The target is the twitching motility protein PilT from Cyanophyceae.

Target sequence: MQLLLDTHSFIWWSINSEKLSLTVQDLLFDRNNRLFLSVASVWEMQIKLQLGKLQLNPSLQELIKNQITINNLEIREHLTYAISNYT

Starting minibinder: SSEEKLEYIIKYKDLNEKLQDKPGMTDEELEKIHKSYVKKYKKILKENPGISFKEVMEILFAELKKKIN

The predicted pose of the binder on its target:
Amino acid sequence: MQLLLDTHSFIWWSINSEKLSLTVQDLLFDRNNRLFLSVASVWEMQIKLQLGKLQLNPSLQELIKNQITINNLEIREHLTYAISNYT
Amino acid sequence: SSEEKLEYIIKYKDLNEKLQDKPGMTDEELEKIHKSYVKKYKKILKENPGISFKEVMEILFAELKKKIN
Repeated sequence: MQLLLDTHSFIWWSINSEKLSLTVQDLLFDRNNRLFLSVASVWEMQIKLQLGKLQLNPSLQELIKNQITINNLEIREHLTYAISNYT
Repeated sequence: SSEEKLEYIIKYKDLNEKLQDKPGMTDEELEKIHKSYVKKYKKILKENPGISFKEVMEILFAELKKKIN
């Protein structure tokens, strides 16, 4: 199954996954599911961080890199194509 | 790869920080410029289905560098 993370789901999953519903946690931790984050969502987070409207620790780069490495998160330039609506 | 895409997105952040440091630059102008580049990014992808991520980012970087200079 292909799962598109929106901004807040990505942040909670990376920092404080117990804040997500048990259903969402089960979907994200199922290794048969492919996880996606859009380029536009990364840019949204970056500009909010730069303007002080969002604060992250560790850095956004470290959070994304860890998810790519640990959970095979994929960054996608196209969002309207073949992605499930579980966000 | 997703790590390669992340490296390009980080370069975008670096250019945006340089733009933020320009004399007279406001947070409102930065947000307007950012929204303009997201819109242009989406338009380039829609109009050029076979374009690579590297190519689209290089177009956007060239335009952002003009605003810094």

All structures and changes in binding described here are computed predictions, not measurements.

What happens with I10->S, in the binder's first helix?

Result: The modelled interface is about as good as before. Isoleucine rests against target Q61, while the smaller serine hardly reaches it, suggesting that this packing contributes little. The starting design remains the baseline, the best so far.

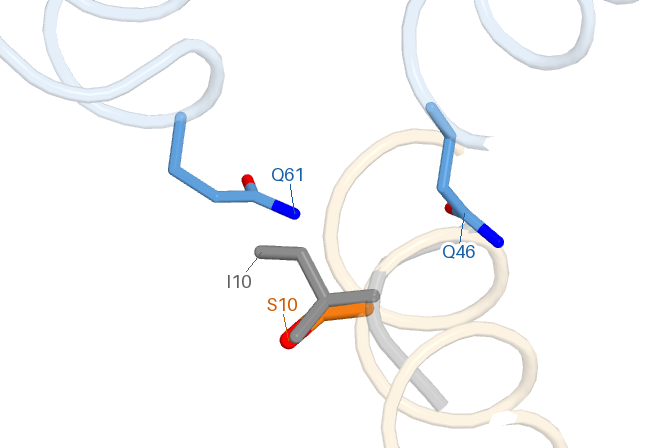
I10->S near target Q46 and Q61, with the old side chain gray, the new one orange and target residues blue. Here and below, any dashes link polar atoms that lie close in one sampled model; only those that persist from model to model count as bonds in the text.

How does the binder fare with H34->Y and Y41->A, both in its second helix?

Result: The modelled interface deteriorates sharply, and the pair is dropped. In the baseline, binder H34 lies against target W43 and I47, while binder Y41 touches target V39, W43 and E77 and hydrogen-bonds to the E77 backbone. The mutant cannot be placed on the target with confidence. Crowding at 34 or a cavity at 41 could be responsible, but neither mutation is tested alone.

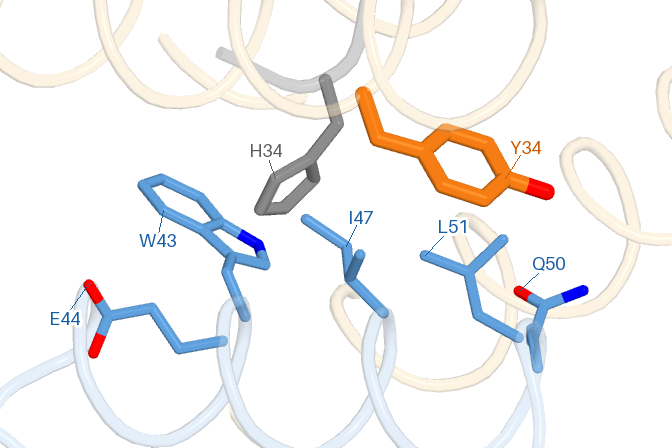
H34->Y with target W43, E44, I47, Q50 and L51.

What does N16->S do in the first helix?

Result: The modelled interface improves, and this mutant becomes the baseline. Binder N16 hydrogen-bonds to target Q50 through its backbone, whereas serine uses its hydroxyl. Binder K13 gains contact with target Q46, although binder I9 loses its backbone bond to that residue and binder Q20 stops packing against target Q50. The benefit may come from this local rearrangement rather than any single bond.

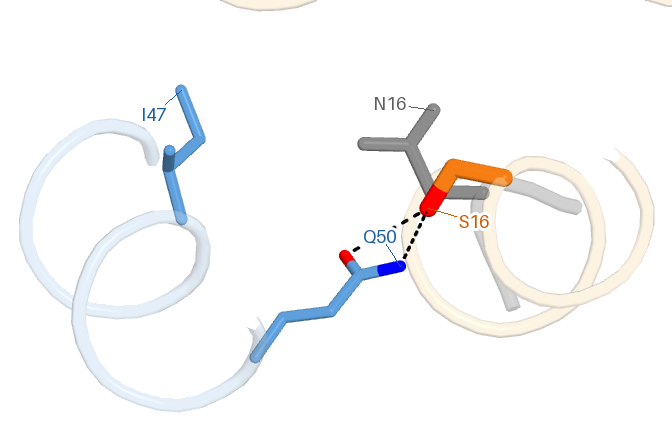
N16->S beside target I47 and Q50.

What follows from combining K13->M in the first helix with L30->F in the second?

Result: Together they improve the modelled interface, and both are kept. Methionine retains the lysine's contact with target Q46 and adds target L60 and Q61. Phenylalanine extends the leucine's contact with target L51 to target I47 and Q50. Both plausibly bury more nonpolar surface, so the credit cannot be assigned to either.

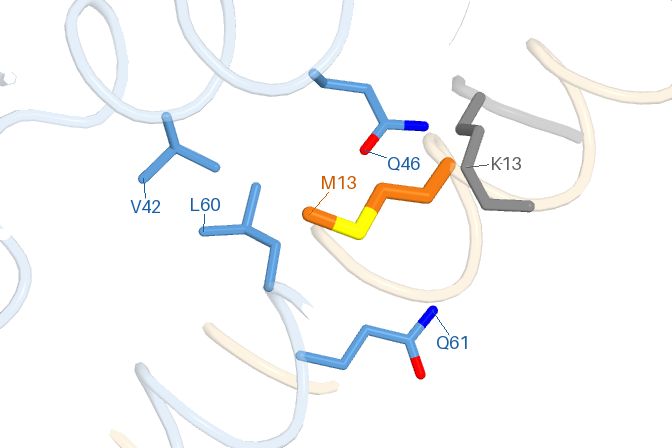
K13->M among target V42, Q46, L60 and Q61.

How does this baseline respond to I10->T?

Result: The modelled interface holds level, so the mutation is not adopted. Threonine, branched like isoleucine, leans on target Q61 just as its predecessor does.

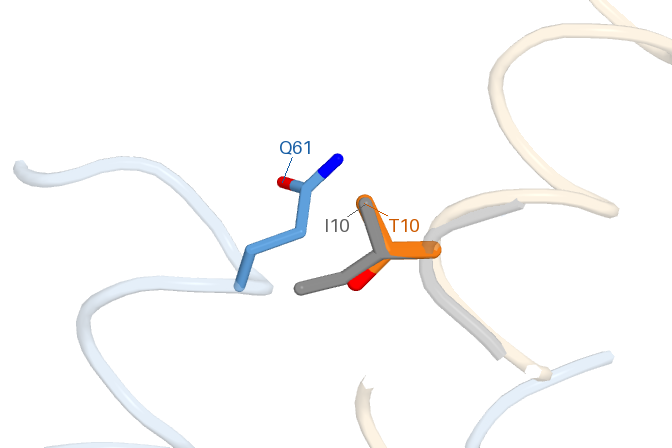
I10->T next to target Q61.

What about I10->R together with E17->L, both in the first helix?

Result: This pair makes the modelled interface deteriorate, and the baseline stands. Arginine still touches target Q61, and leucine meets target Q50, which the glutamate only grazes. However, binder M13 loses target L60 and Q61, and binder L6 loses target I68. These losses may outweigh the new contact.

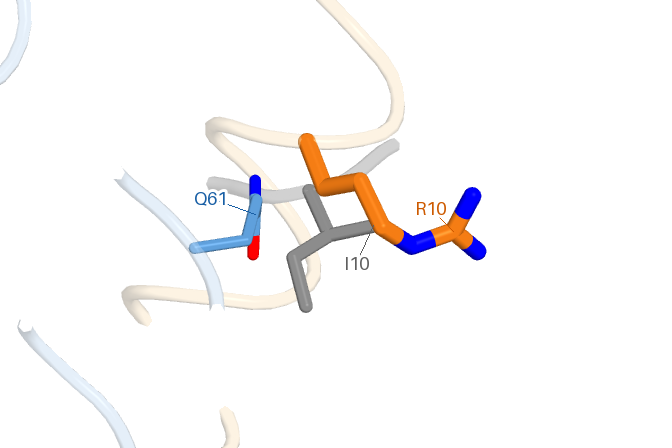
I10->R next to target Q61.

Does V38->L, in the second helix, change the prediction?

Result: There is no appreciable gain or loss for the modelled interface, and valine stays. Leucine keeps the contact with target W43 and adds target A40. Binder Y12 gains a hydrogen bond to the tryptophan and binder Y37 comes against it, but binder M57 loses touch. Extra contacts need not make a better design.

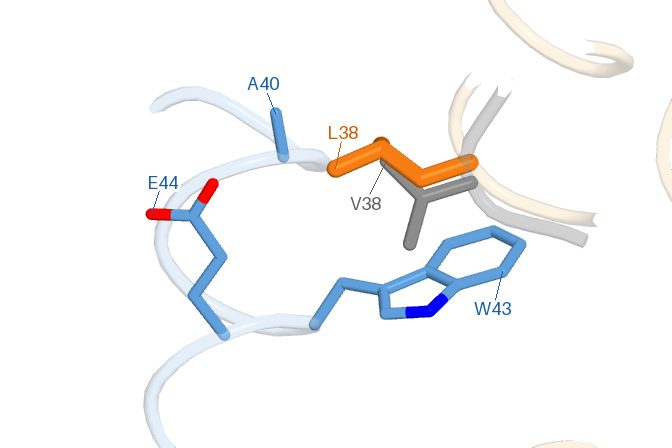
V38->L with target A40, W43 and E44.

What is the effect of S16->M?

Result: The modelled interface fares about the same, and serine is retained. Methionine keeps the backbone hydrogen bond to target Q50 but lacks serine's side-chain bond, which therefore seems dispensable here. Binder M13 also parts from target L60, and binder V38 from target W43, at no evident cost.

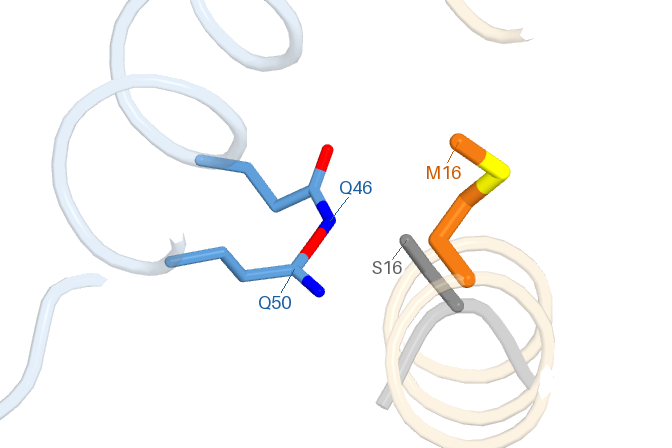
S16->M near target Q46 and Q50.

What if D27->N removes a charge from the second helix?

Result: The modelled interface neither improves nor deteriorates, leaving the baseline in place. The two similarly shaped side chains both sit against target L51, so charge appears to matter little at this spot.

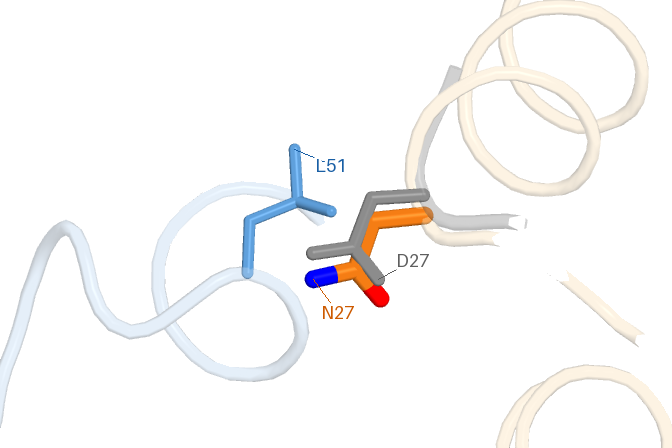
D27->N beside target L51.

How does I10->K compare with the baseline?

Result: It leaves the modelled interface roughly even and is not carried forward. Like isoleucine, lysine lies against target Q61, perhaps using the hydrocarbon part of its side chain.

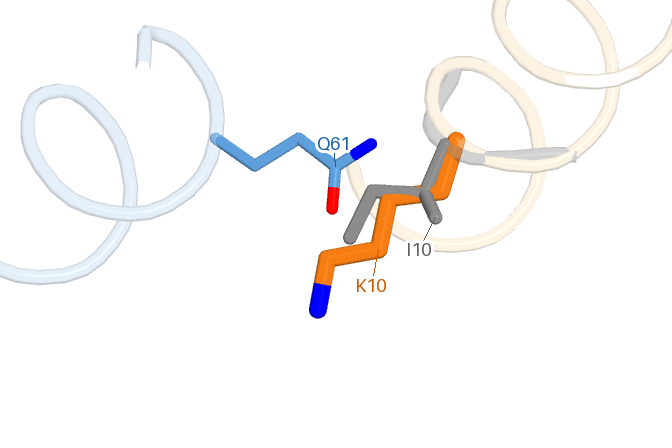
I10->K next to target Q61.

What comes of E17->P in the first helix with K42->L in the second?

Result: The modelled interface deteriorates, and neither is kept. Proline touches target Q50 more fully than glutamate does, but neighboring binder S16 loses both hydrogen bonds to that residue. Leucine gives up the lysine's faint contact with target A40. Proline lacks a backbone NH and may distort the helix, although its effect is not isolated.

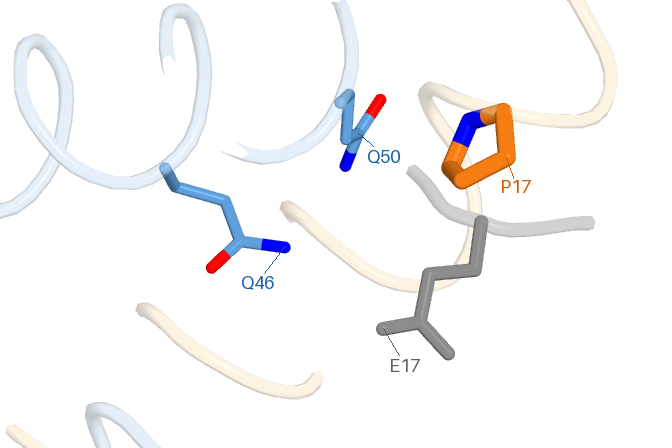
E17->P near target Q46 and Q50.

Where does Y41->Q take the design?

Result: With glutamine the modelled interface improves, giving a new baseline. The tyrosine touches target V39 and E77 and bonds to the E77 backbone. Glutamine instead lies against target W43 and hydrogen-bonds to it. A slimmer, flexible amide may suit this position because it can offer the tryptophan a polar partner.

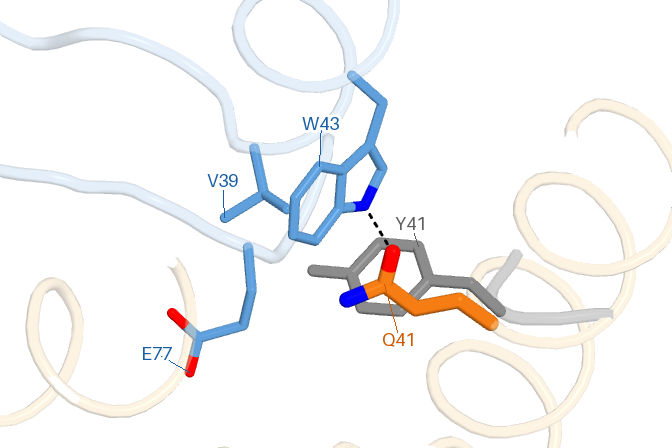
Y41->Q with target V39, W43 and E77.

What happens when L6->Y in the first helix accompanies M57->V in the third?

Result: The mutant's modelled interface deteriorates, so both are set aside. Tyrosine keeps the leucine's contacts with target I64, K65 and I68 and adds hydrogen bonds to target Q61. Valine, however, loses the methionine's contact with target W43. Binder H34 loses its bond to that tryptophan's backbone, binder Q41 stops packing against it, and binder S2 stops packing against target I75. A looser fit around the tryptophan is one possible cause.

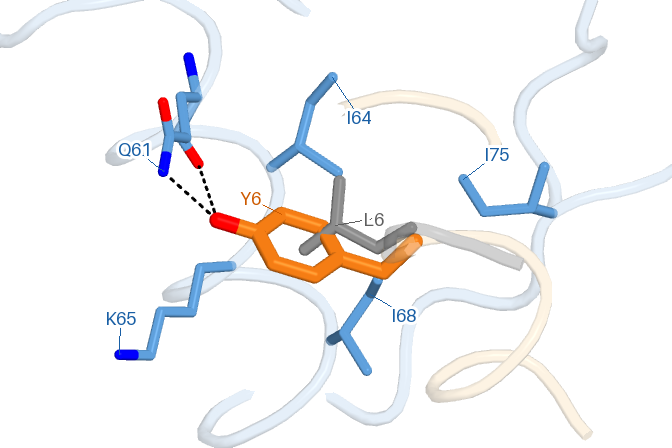
L6->Y among target Q61, I64, K65, I68 and I75.

What does K42->M do on its own?

Result: The modelled interface shows no real change in quality, and the baseline stays. Lysine only brushes target A40, whereas methionine reaches target L79, apparently to little advantage.

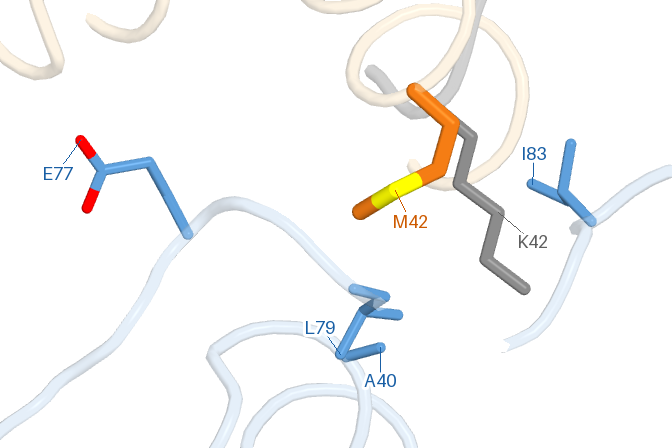
K42->M with target A40, E77, L79 and I83.

How does V38->T, exchanging a methyl group for a hydroxyl, turn out?

Result: The modelled interface deteriorates, and valine remains. Valine sits against target W43, but threonine scarcely touches it or target A40. Binder H34 again loses its bond to the tryptophan's backbone, and binder Q41 its packing there, while binder E31 gains a salt bridge to target K53. Since leucine is tolerated, position 38 probably prefers a nonpolar side chain.

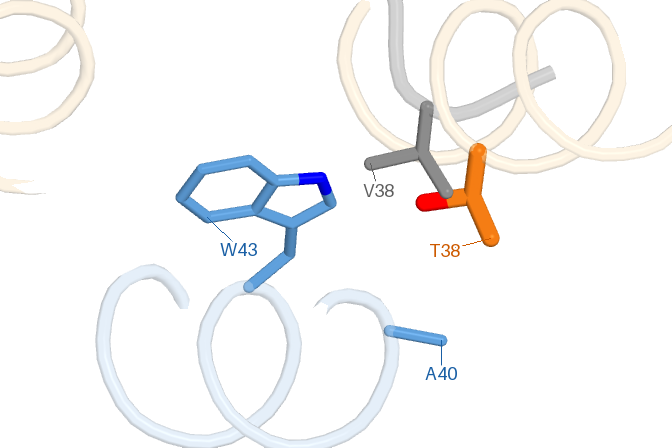
V38->T beside target A40 and W43.

What do I10->T, Y37->L and K42->M achieve in combination?

Result: The modelled interface improves, and all three enter the baseline. Threonine keeps the isoleucine's contact with target Q61 and now hydrogen-bonds to it too. In the second helix, binder position 37 has no lasting target contact before or after, and M42 has none in place of the lysine's faint one. I10->T alone makes little difference on an earlier baseline, as does K42->M on the latest, and Y37->L is untested alone. The new bond may help, but the contacts do not settle the cause.

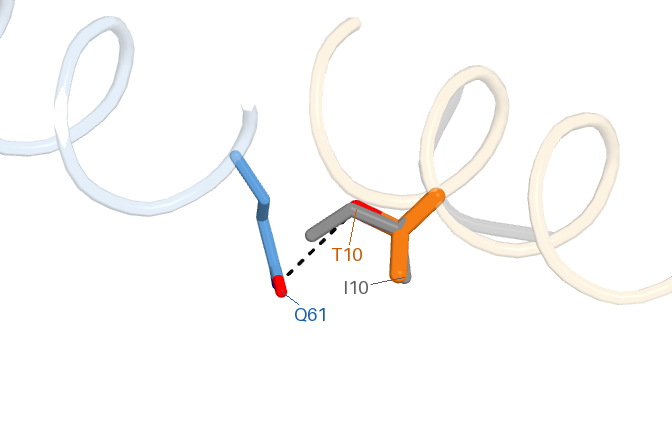
I10->T beside target Q61.

What is the outcome of I9->V in the first helix with D27->L and Q41->Y in the second?

Result: The modelled interface deteriorates greatly, and none is adopted. Binder position 9 trades target W43 and I75 for target V42, while position 27 still touches target L51. Tyrosine contacts target V39, W43 and the E77 backbone but lacks the glutamine's hydrogen bond to W43. Packing is also lost between binder H34 and target W43, and between binder S2 and target I75. Reversing Y41->Q probably contributes, and shortening I9 may too, but the effects cannot be separated.

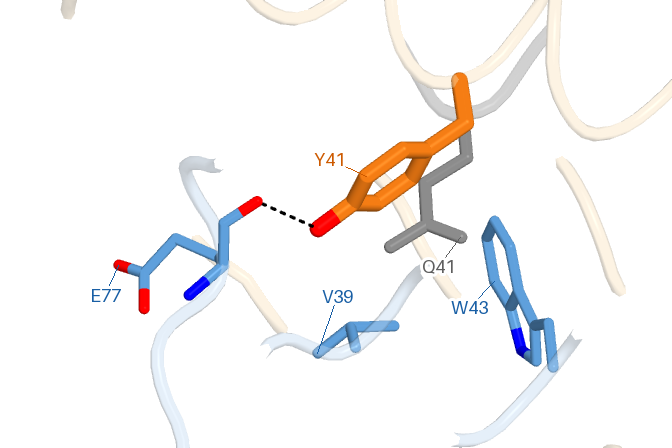
Q41->Y with target V39, W43 and E77.

The best design overall carries I10->T, K13->M, N16->S, L30->F, Y37->L, Y41->Q and K42->M. Its interface is modelled with confidence and is predicted to be far better than the starting one.

Final sequence: SSEEKLEYITKYMDLSEKLQDKPGMTDEEFEKIHKSLVKKQMKILKENPGISFKEVMEILFAELKKKIN

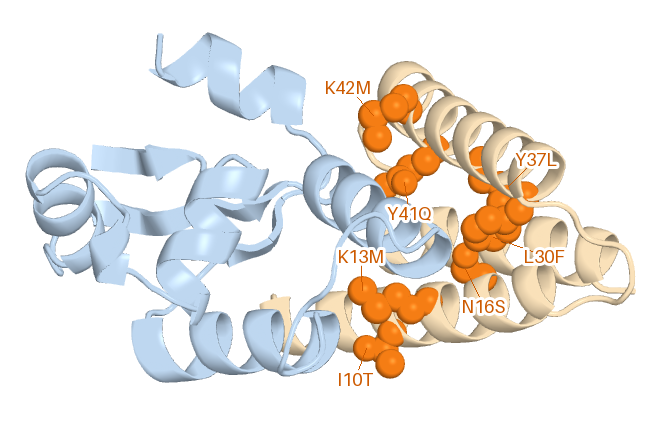
The final complex, with the target pale blue, the binder pale orange and side chains that differ from the start as orange spheres.

The predictions favor a binder that surrounds target W43. Binder I9, Y12, H34, V38 and M57 supply nonpolar or aromatic surfaces there, and glutamine at 41 supplies a hydrogen bond. Position 38 accepts valine or leucine. Methionine at 13 and phenylalanine at 30 are favored as a pair, covering target Q46, I47, Q50, L51 and L60.

Around this center, binder S16 and Q20 hydrogen-bond to target Q50, and binder T10 to target Q61. Binder S2 and K5 bond to the backbone of target I75, with the lysine also forming a salt bridge to target E77. Nonpolar binder L6 covers target I64, K65 and I68, while binder L45 and F53 flank target E77. Position 10 tolerates varied side chains, and single changes at 27 and 42 matter little.

The predictions disfavor polar threonine at 38 and prefer glutamine to tyrosine at 41. Evidence from combined mutations, which is less direct, also argues against proline at 17, arginine at 10 with leucine at 17, tyrosine at 34 with alanine at 41, and shorter side chains at 9 or 57 that no longer reach target W43.